Researcher: The target is NHP2-like protein 1 from Andropogoneae.

Target sequence: MESVVNPKAYPLADAQLTMGILDIIQQAANYKQLKKGANEATKTLNRGISEFVVMAADTEPLEILLHLPLLAEDKNVPYVFVPSKQALGRACGVTRPVIACSVTSNEGSQLKLQIQGLKDSIEKLLI

Starting binder sequence: NKAVEKIEKFFKKIRKRYVKYLKTGDEKYAKEIIKDINKMLKDYEGDDIKDKLMRLALKALARLIKDRGKRSPKQSIKSFLRLKRLAVIILSN

Computed backbone of the complex, before any changes:
Amino acid sequence: MESVVNPKAYPLADAQLTMGILDIIQQAANYKQLKKGANEATKTLNRGISEFVVMAADTEPLEILLHLPLLAEDKNVPYVFVPSKQALGRACGVTRPVIACSVTSNEGSQLKLQIQGLKDSIEKLLI
Amino acid sequence: NKAVEKIEKFFKKIRKRYVKYLKTGDEKYAKEIIKDINKMLKDYEGDDIKDKLMRLALKALARLIKDRGKRSPKQSIKSFLRLKRLAVIILSN
């Protein structure tokens, strides 16, 4: 009789992948490769600079985020939900909840291999 | 749910033609798919969030069809099925 996962938050990262995503987001924030917020994430997708998009599954109403999966599909960019907007906010380096963010491209980035590894893991969820 | 059933039938019909388009490259299949997408768009001309999201989904589908060759047939079918899932999610509210 149990807890209900919002099926609209697809795909949902498991606990292990969530930890890796939040870690890379914190690092991306430090290297200025992160845009926070649904509007900023939308801009990165339209500009073609997004490596992947992360959203919070506990966003209510979830419909305010659903343009991000659709735009990511249109641009062939990986996207994923993590369970908690509070945890996502902390990873982004702020004290408020964050419902969406975008990790951005940087050709000289120290994070390049880690970002590619996470993109590959997210793409396996996108079946 | 009547809207979900309608969209699922739509994607099932489109999938068969899309597979033929990916295999043969015959542009008549793409034209037929685009025509059906444009017809379906007329069901979602409202100002509410559901209609706006459905228009985005159908436009992304149209771009996927038009972008034949930009990804493998396997990746193309995966993208198609993800768009179907998103459409069902939108309509299941």
């Amino acid at each position: 009789m149990e807890s209900v996962v919002n099926p609209k938050a697809y795909p949902l990262a498991d606990a292990q992948l969530t930890m890796g995503i939040l870690d890379i987001i914190q690092q991306a924030a430090n290297y200025k490769q992160l845009k926070k917020g649904a509007n900023e994430a939308t801009k990165t997708l339209n500009r073609g600079i997004s490596e992947f998009v992360v959203m919070a599954a506990d966003t209510e109403p979830l419909e305010i985020l659903l343009h991000l999966p659709l735009l990511a599909e249109d641009k062939n960019v990986p996207y994923v939900f993590v369970p908690s907007k509070q945890a996502l906010g902390r990873a982004c380096g702020v004290t408020r909840p964050v419902i969406a963010c975008s990790v951005t491209s940087n050709e000289g980035s120290q994070l390049k291999l880690q970002i590619q590894g996470l993109k590959d893991s997210i793409e396996k969820l996108l079946i | 749910n009547k809207a979900v059933e309608k969209i699922e039938k739509f994607f099932k019909k489109i999938r068969k033609r899309y597979v033929k388009y990916l295999k043969t490259g015959d542009e008549k299949y793409a034209k037929e798919i685009i025509k059906d997408i444009n017809k379906m768009l007329k069901d979602y001309e409202g100002d509410d969030i559901k209609d706006k999201l459905m228009r985005l989904a159908l436009k992304a589908l149209a771009r996927l069809i038009k972008d034949r060759g930009k990804r493998s047939p396997k990746q193309s079918i995966k993208s198609f099925l993800r768009l179907k899932r998103l459409a069902v999610i939108i309509l299941s509210n």

Modeller: All structures and binding effects discussed here are computed, not measured.

Researcher: The first trial is D to N at position 67, in the binder's helix 3, where D67 has no lasting contact with the target. What happens?

Modeller: The variant is predicted to bind better and becomes the parent sequence. N67 makes no lasting contact either, though binder A57 now rests on target L70. Removing a negative charge may suit a surface bearing target E73 and D74, but direct contacts don't explain the gain.

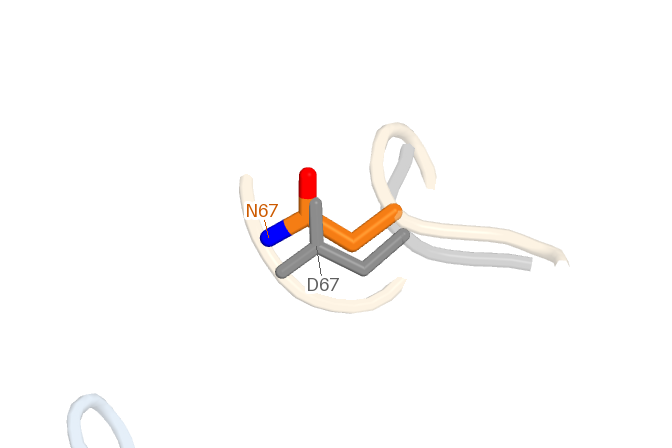
D to N at position 67, with no target residue near enough to draw; close-ups show old side chains in gray, new ones in orange and target residues in blue. Dashes in these pictures mark polar contacts in a single prediction; the text counts only contacts that most of the models share.

Researcher: What about L to I at position 83, in helix 4? The leucine lies against target E73.

Modeller: Predicted affinity is lower, so L83 stays. Isoleucine still touches E73, and binder S79 gains a hydrogen bond to that glutamate. Branching close to the backbone may fit this helical site less well.

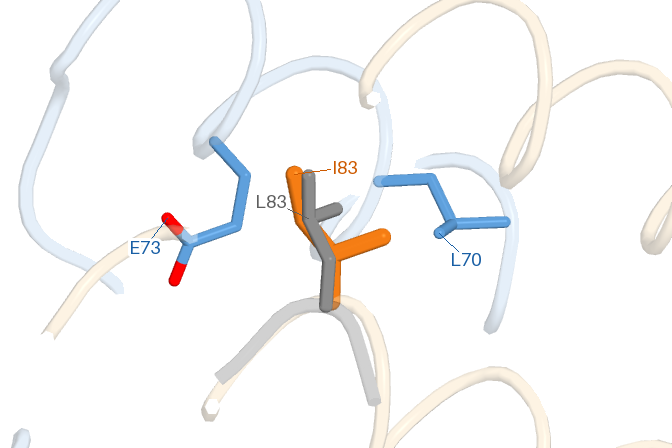
L to I at position 83, with target L70 and E73.

Researcher: And L to Y at position 83, replacing the same leucine beside target E73?

Modeller: Predicted binding is about the same, and L83 is kept. Tyrosine touches target L70 and E73 and hydrogen-bonds to the backbone of D74, while binder S79 bonds to E73. Binder L53 loses its packing with target L70, and binder R63 with D74, so gains and losses may cancel.

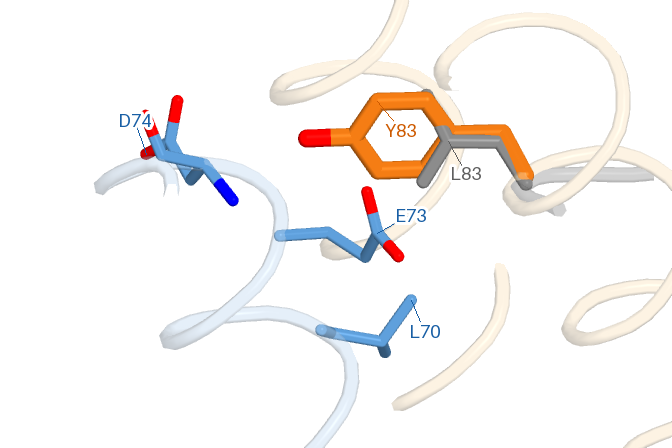
L to Y at position 83, with target L70, E73 and D74.

Researcher: In helix 3, binder L53 sits against target L66, H67 and L70. How does L to A at position 53 fare?

Modeller: It is expected to be a much weaker binder and is dropped. Alanine only grazes L70, and binder A57 loses its contact there. A methyl group is probably too small to cover this largely hydrophobic patch.

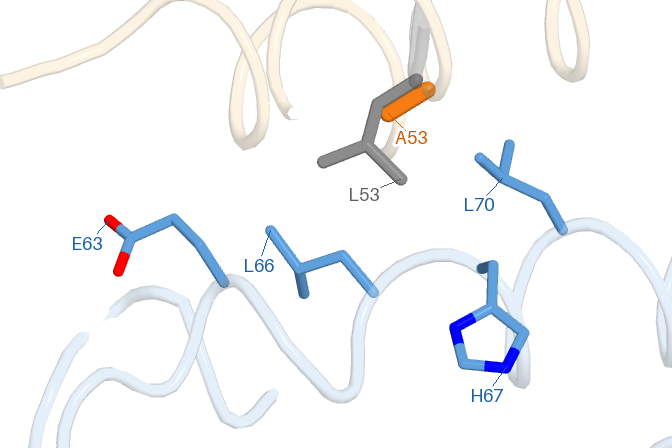
L to A at position 53, with target E63, L66, H67 and L70.

Researcher: Binder L56, a turn along, touches target H67 and L70. What does L to H at position 56 do?

Modeller: Predicted affinity barely moves, so the leucine remains. Histidine keeps those contacts and reaches target L71, but binder L53 loses target L70, and binder A60 and R63 stop packing against D74. The ring seems to fit at some cost to its neighbours.

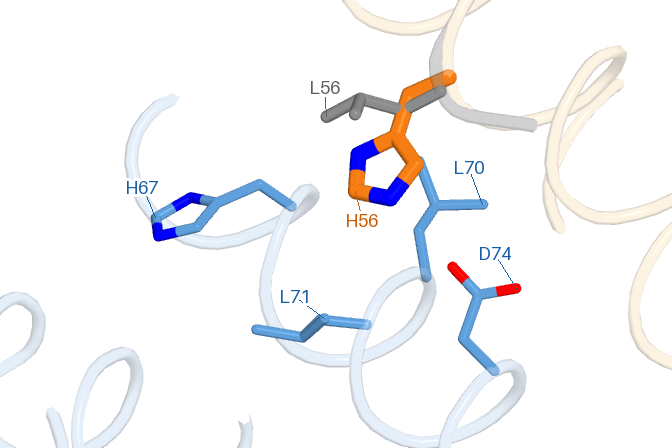
L to H at position 56, with target H67, L70, L71 and D74.

Researcher: What of R to Q at position 71? This loop arginine leans on target N76.

Modeller: No real change in binding is predicted, and R71 stays. Glutamine only brushes N76, and binder A60 loses contact with target D74. The loop contact apparently contributes little.

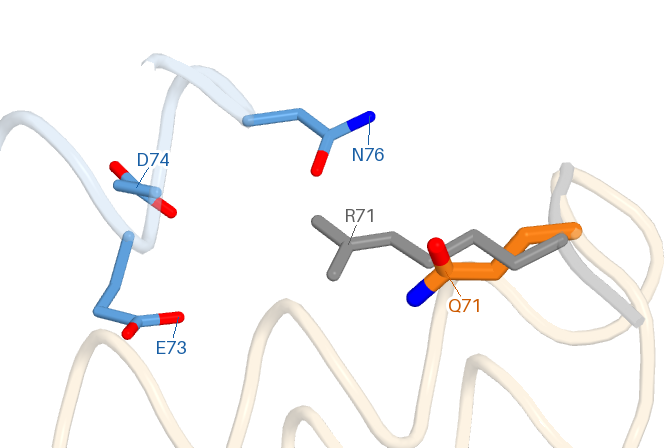
R to Q at position 71, with target E73, D74 and N76.

Researcher: Binder R82, in helix 4, packs against target E73 and L126, with a salt bridge to E73 and a hydrogen bond to the L126 backbone. What follows from R to Y at position 82?

Modeller: This is expected to reduce affinity sharply and is not kept. Tyrosine instead touches target Y10, P69 and Y79 and hydrogen-bonds to the Y10 backbone. Binder L53, A60 and R71 lose contact with target L70, D74 and N76, respectively. A neutral ring cannot form the salt bridge, and that loss may unsettle the wider interface.

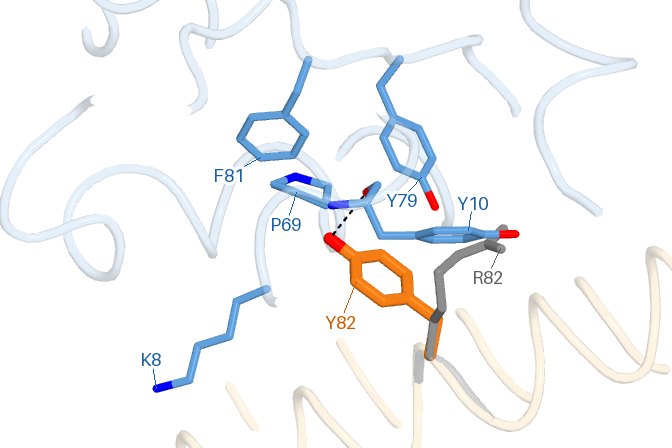
R to Y at position 82, with the old binder laid onto the new pose and target K8, Y10, P69, Y79 and F81 drawn.

Researcher: How about I to D at position 89, where the binder's helix 4 rests on target K8?

Modeller: The variant is predicted to bind about as well, so I89 remains. D89 still touches K8 and adds a backbone hydrogen bond to it, while binder R85 loses its hydrogen bond to target Y10. The trade may be roughly even.

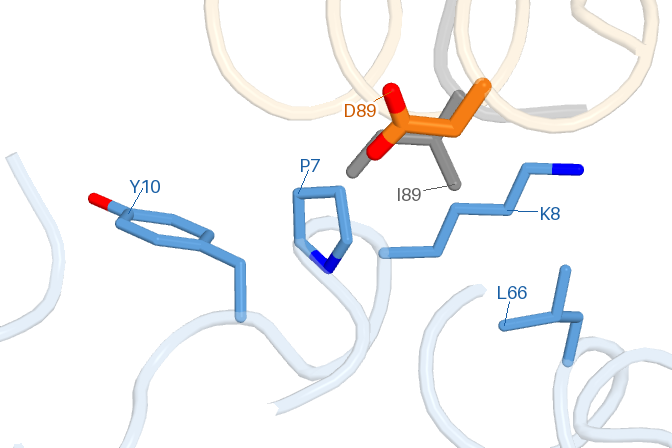
I to D at position 89, with target P7, K8, Y10 and L66.

Researcher: Binder K78, also in helix 4, grazes target I127. What comes of K to L at position 78?

Modeller: Predicted affinity is essentially unchanged, and K78 stays. Leucine also just skims I127, probably burying too little surface to matter.

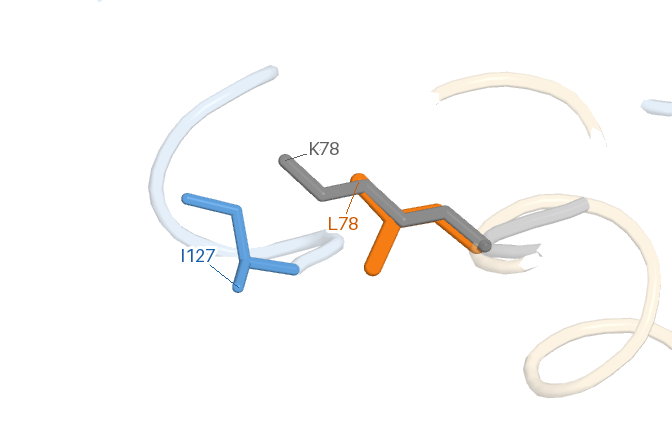
K to L at position 78, with target I127.

Researcher: In helix 3, binder A60 touches target D74. What is the effect of A to V at position 60?

Modeller: This substitution is expected to enhance affinity, and it joins N67 in the parent sequence. Valine keeps the D74 contact, and binder L56 now reaches target L71, although binder L53 loses L70. A slightly larger nonpolar side chain likely fills the space more snugly.

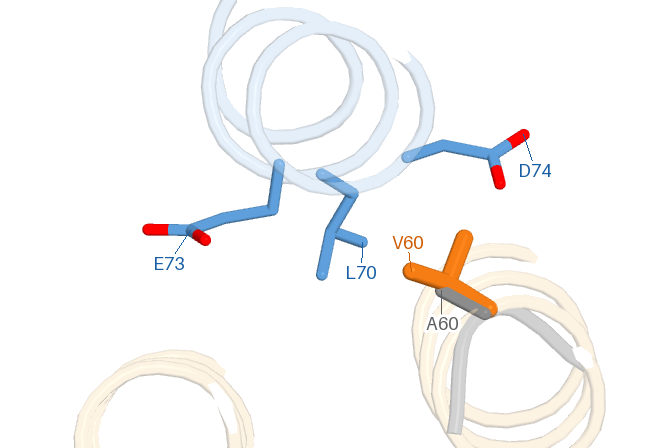
A to V at position 60, with target L70, E73 and D74.

Researcher: And K to I at position 78, replacing the lysine that grazes target I127?

Modeller: Binding is predicted to be much the same, so lysine is retained. Isoleucine brushes target L126 instead. Like leucine, it seems too peripheral here to help.

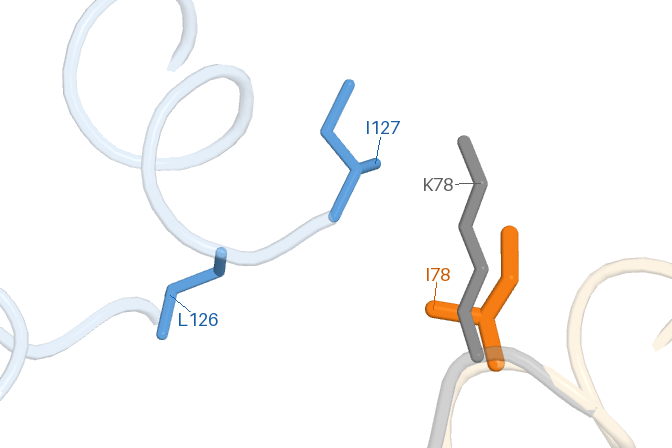
K to I at position 78, with target L126 and I127.

Researcher: Binder I90, late in helix 4, lightly touches target L66 and L70. What does I to L at position 90 give?

Modeller: Predicted affinity holds steady, and I90 stays. Leucine settles against L66 alone, perhaps just redistributing a small hydrophobic contact.

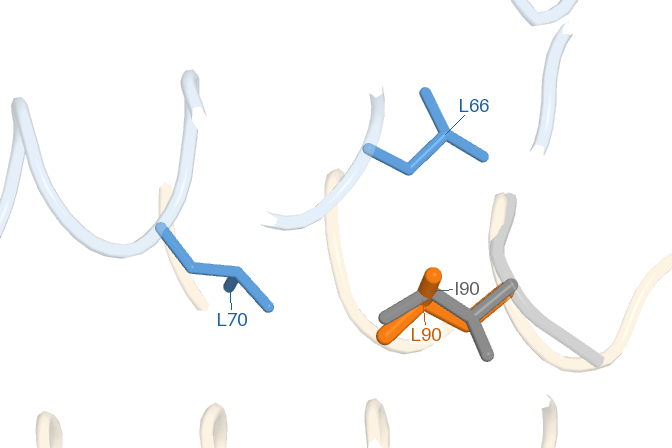
I to L at position 90, with target L66 and L70.

Researcher: Binder L56 now lies against target H67, L70 and L71. How does L to I at position 56 compare?

Modeller: It is expected to be an equally strong binder, or nearly so, and is not adopted. Isoleucine keeps only L70, while binder I89 picks up target Y10. Histidine also retained L70, which may be the contact that matters here.

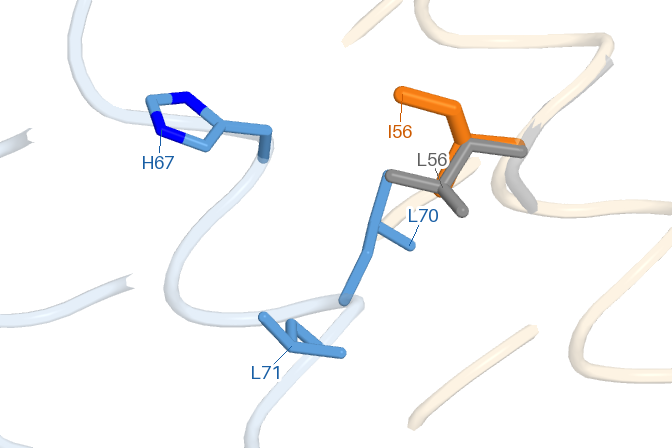
L to I at position 56, with target H67, L70 and L71.

Researcher: What about V to R at position 60, where the valine sits against target D74?

Modeller: That is predicted to bind far worse, so V60 stays. Arginine packs on D74 and forms a salt bridge with it, and binder L53 gains target E63. However, binder L56, R71 and L83 lose target L71, N76 and E73, respectively. A site that suits valine probably lacks room for arginine, whatever the charge pairing.

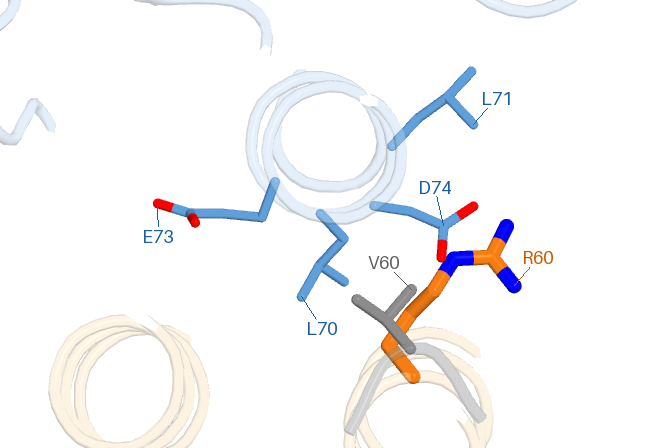
V to R at position 60, with target L70, L71, E73 and D74.

Researcher: Binder R82 touches target L126 and E73, forming a salt bridge with the latter. What happens with R to K at position 82?

Modeller: Predicted affinity is comparable, and R82 remains. Lysine preserves the packing and the salt bridge. Set beside the tyrosine result, this suggests a need for a long, positively charged side chain.

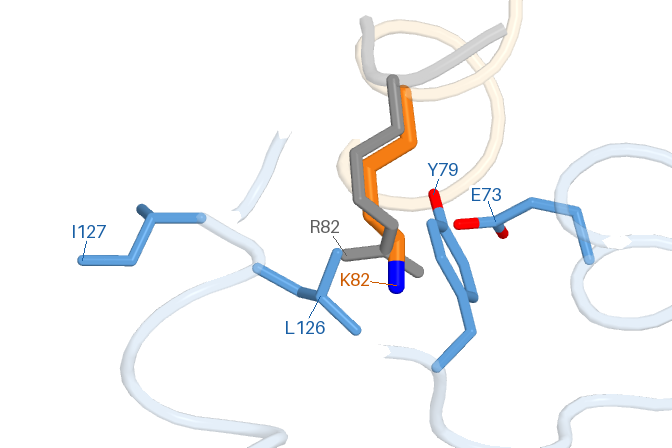
R to K at position 82, with target E73, Y79, L126 and I127.

Researcher: Binder R71 now hydrogen-bonds to the backbone of target E73 and touches N76. What does R to A at position 71 do?

Modeller: It is expected to leave affinity about level, and the parent sequence stands. Alanine makes no lasting target contact, so, as with glutamine, this loop side chain looks dispensable.

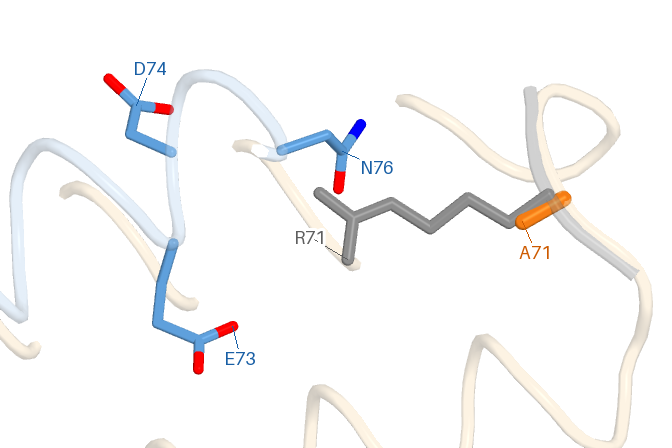
R to A at position 71, with target E73, D74 and N76.

Researcher: And K to I at position 59, in helix 3, where the lysine has no stable contact with the target?

Modeller: Little difference in binding is predicted, so K59 stays. Isoleucine makes no stable contact either, which likely explains the result. Binder R63 comes near the like charge of target K75, without evident cost.

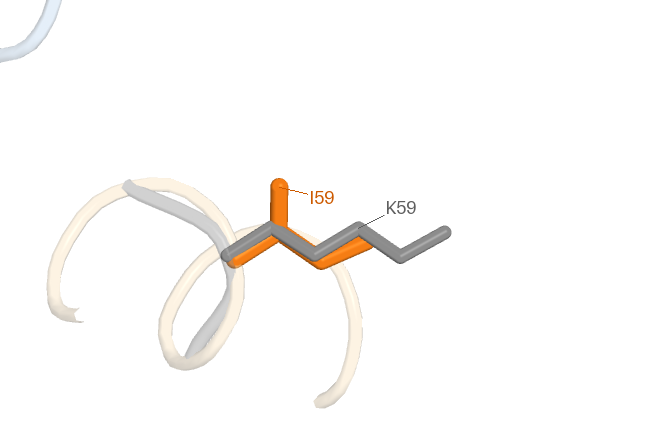
K to I at position 59, with no target residue near enough to draw.

Researcher: Binder S79, in helix 4, just brushes target E73. How does S to A at position 79 turn out?

Modeller: The variant is predicted to bind similarly and is not carried forward. Alanine brushes E73 too, suggesting the hydroxyl adds little.

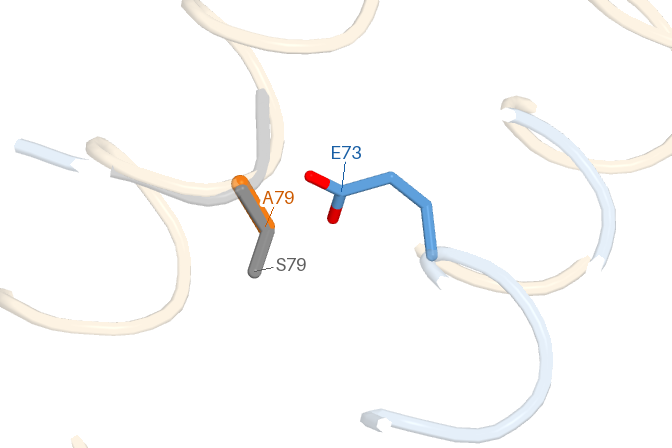
S to A at position 79, with target E73.

Researcher: Which design is best overall?

Modeller: The one carrying D to N at position 67 and A to V at position 60. It is predicted to bind far better than the starting design, and its interface is modelled with confidence.

Final binder sequence: NKAVEKIEKFFKKIRKRYVKYLKTGDEKYAKEIIKDINKMLKDYEGDDIKDKLMRLALKVLARLIKNRGKRSPKQSIKSFLRLKRLAVIILSN

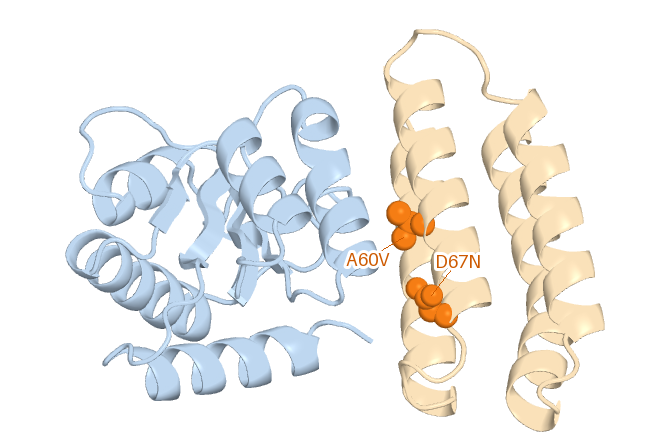
The final complex, with the target in pale blue, the binder in pale orange and side chains that differ from the start as orange spheres.

Researcher: What does this target want from a binder?

Modeller: The predictions favor hydrophobic cover from binder helices 3 and 4 over target L66, H67, P69, L70 and L71. Binder position 53 needs bulk such as leucine, while 56 accepts leucine, isoleucine or histidine. Binder A57 and L86 also lie on this patch, though neither is varied.

Beside it, the predictions favor arginine or lysine at binder position 82 to pair with target E73, compact valine at 60 against target D74, and leucine or tyrosine at 83. Binder R63, also unvaried, forms a salt bridge with D74. Away from direct contact, neutral asparagine is preferred to aspartate at 67.

Binder positions 59, 71, 78, 79, 89 and 90 tolerate the substitutions tried. The changes to avoid are alanine at 53, tyrosine at 82, isoleucine at 83 and arginine at 60, where even a new salt bridge comes with much lower predicted affinity.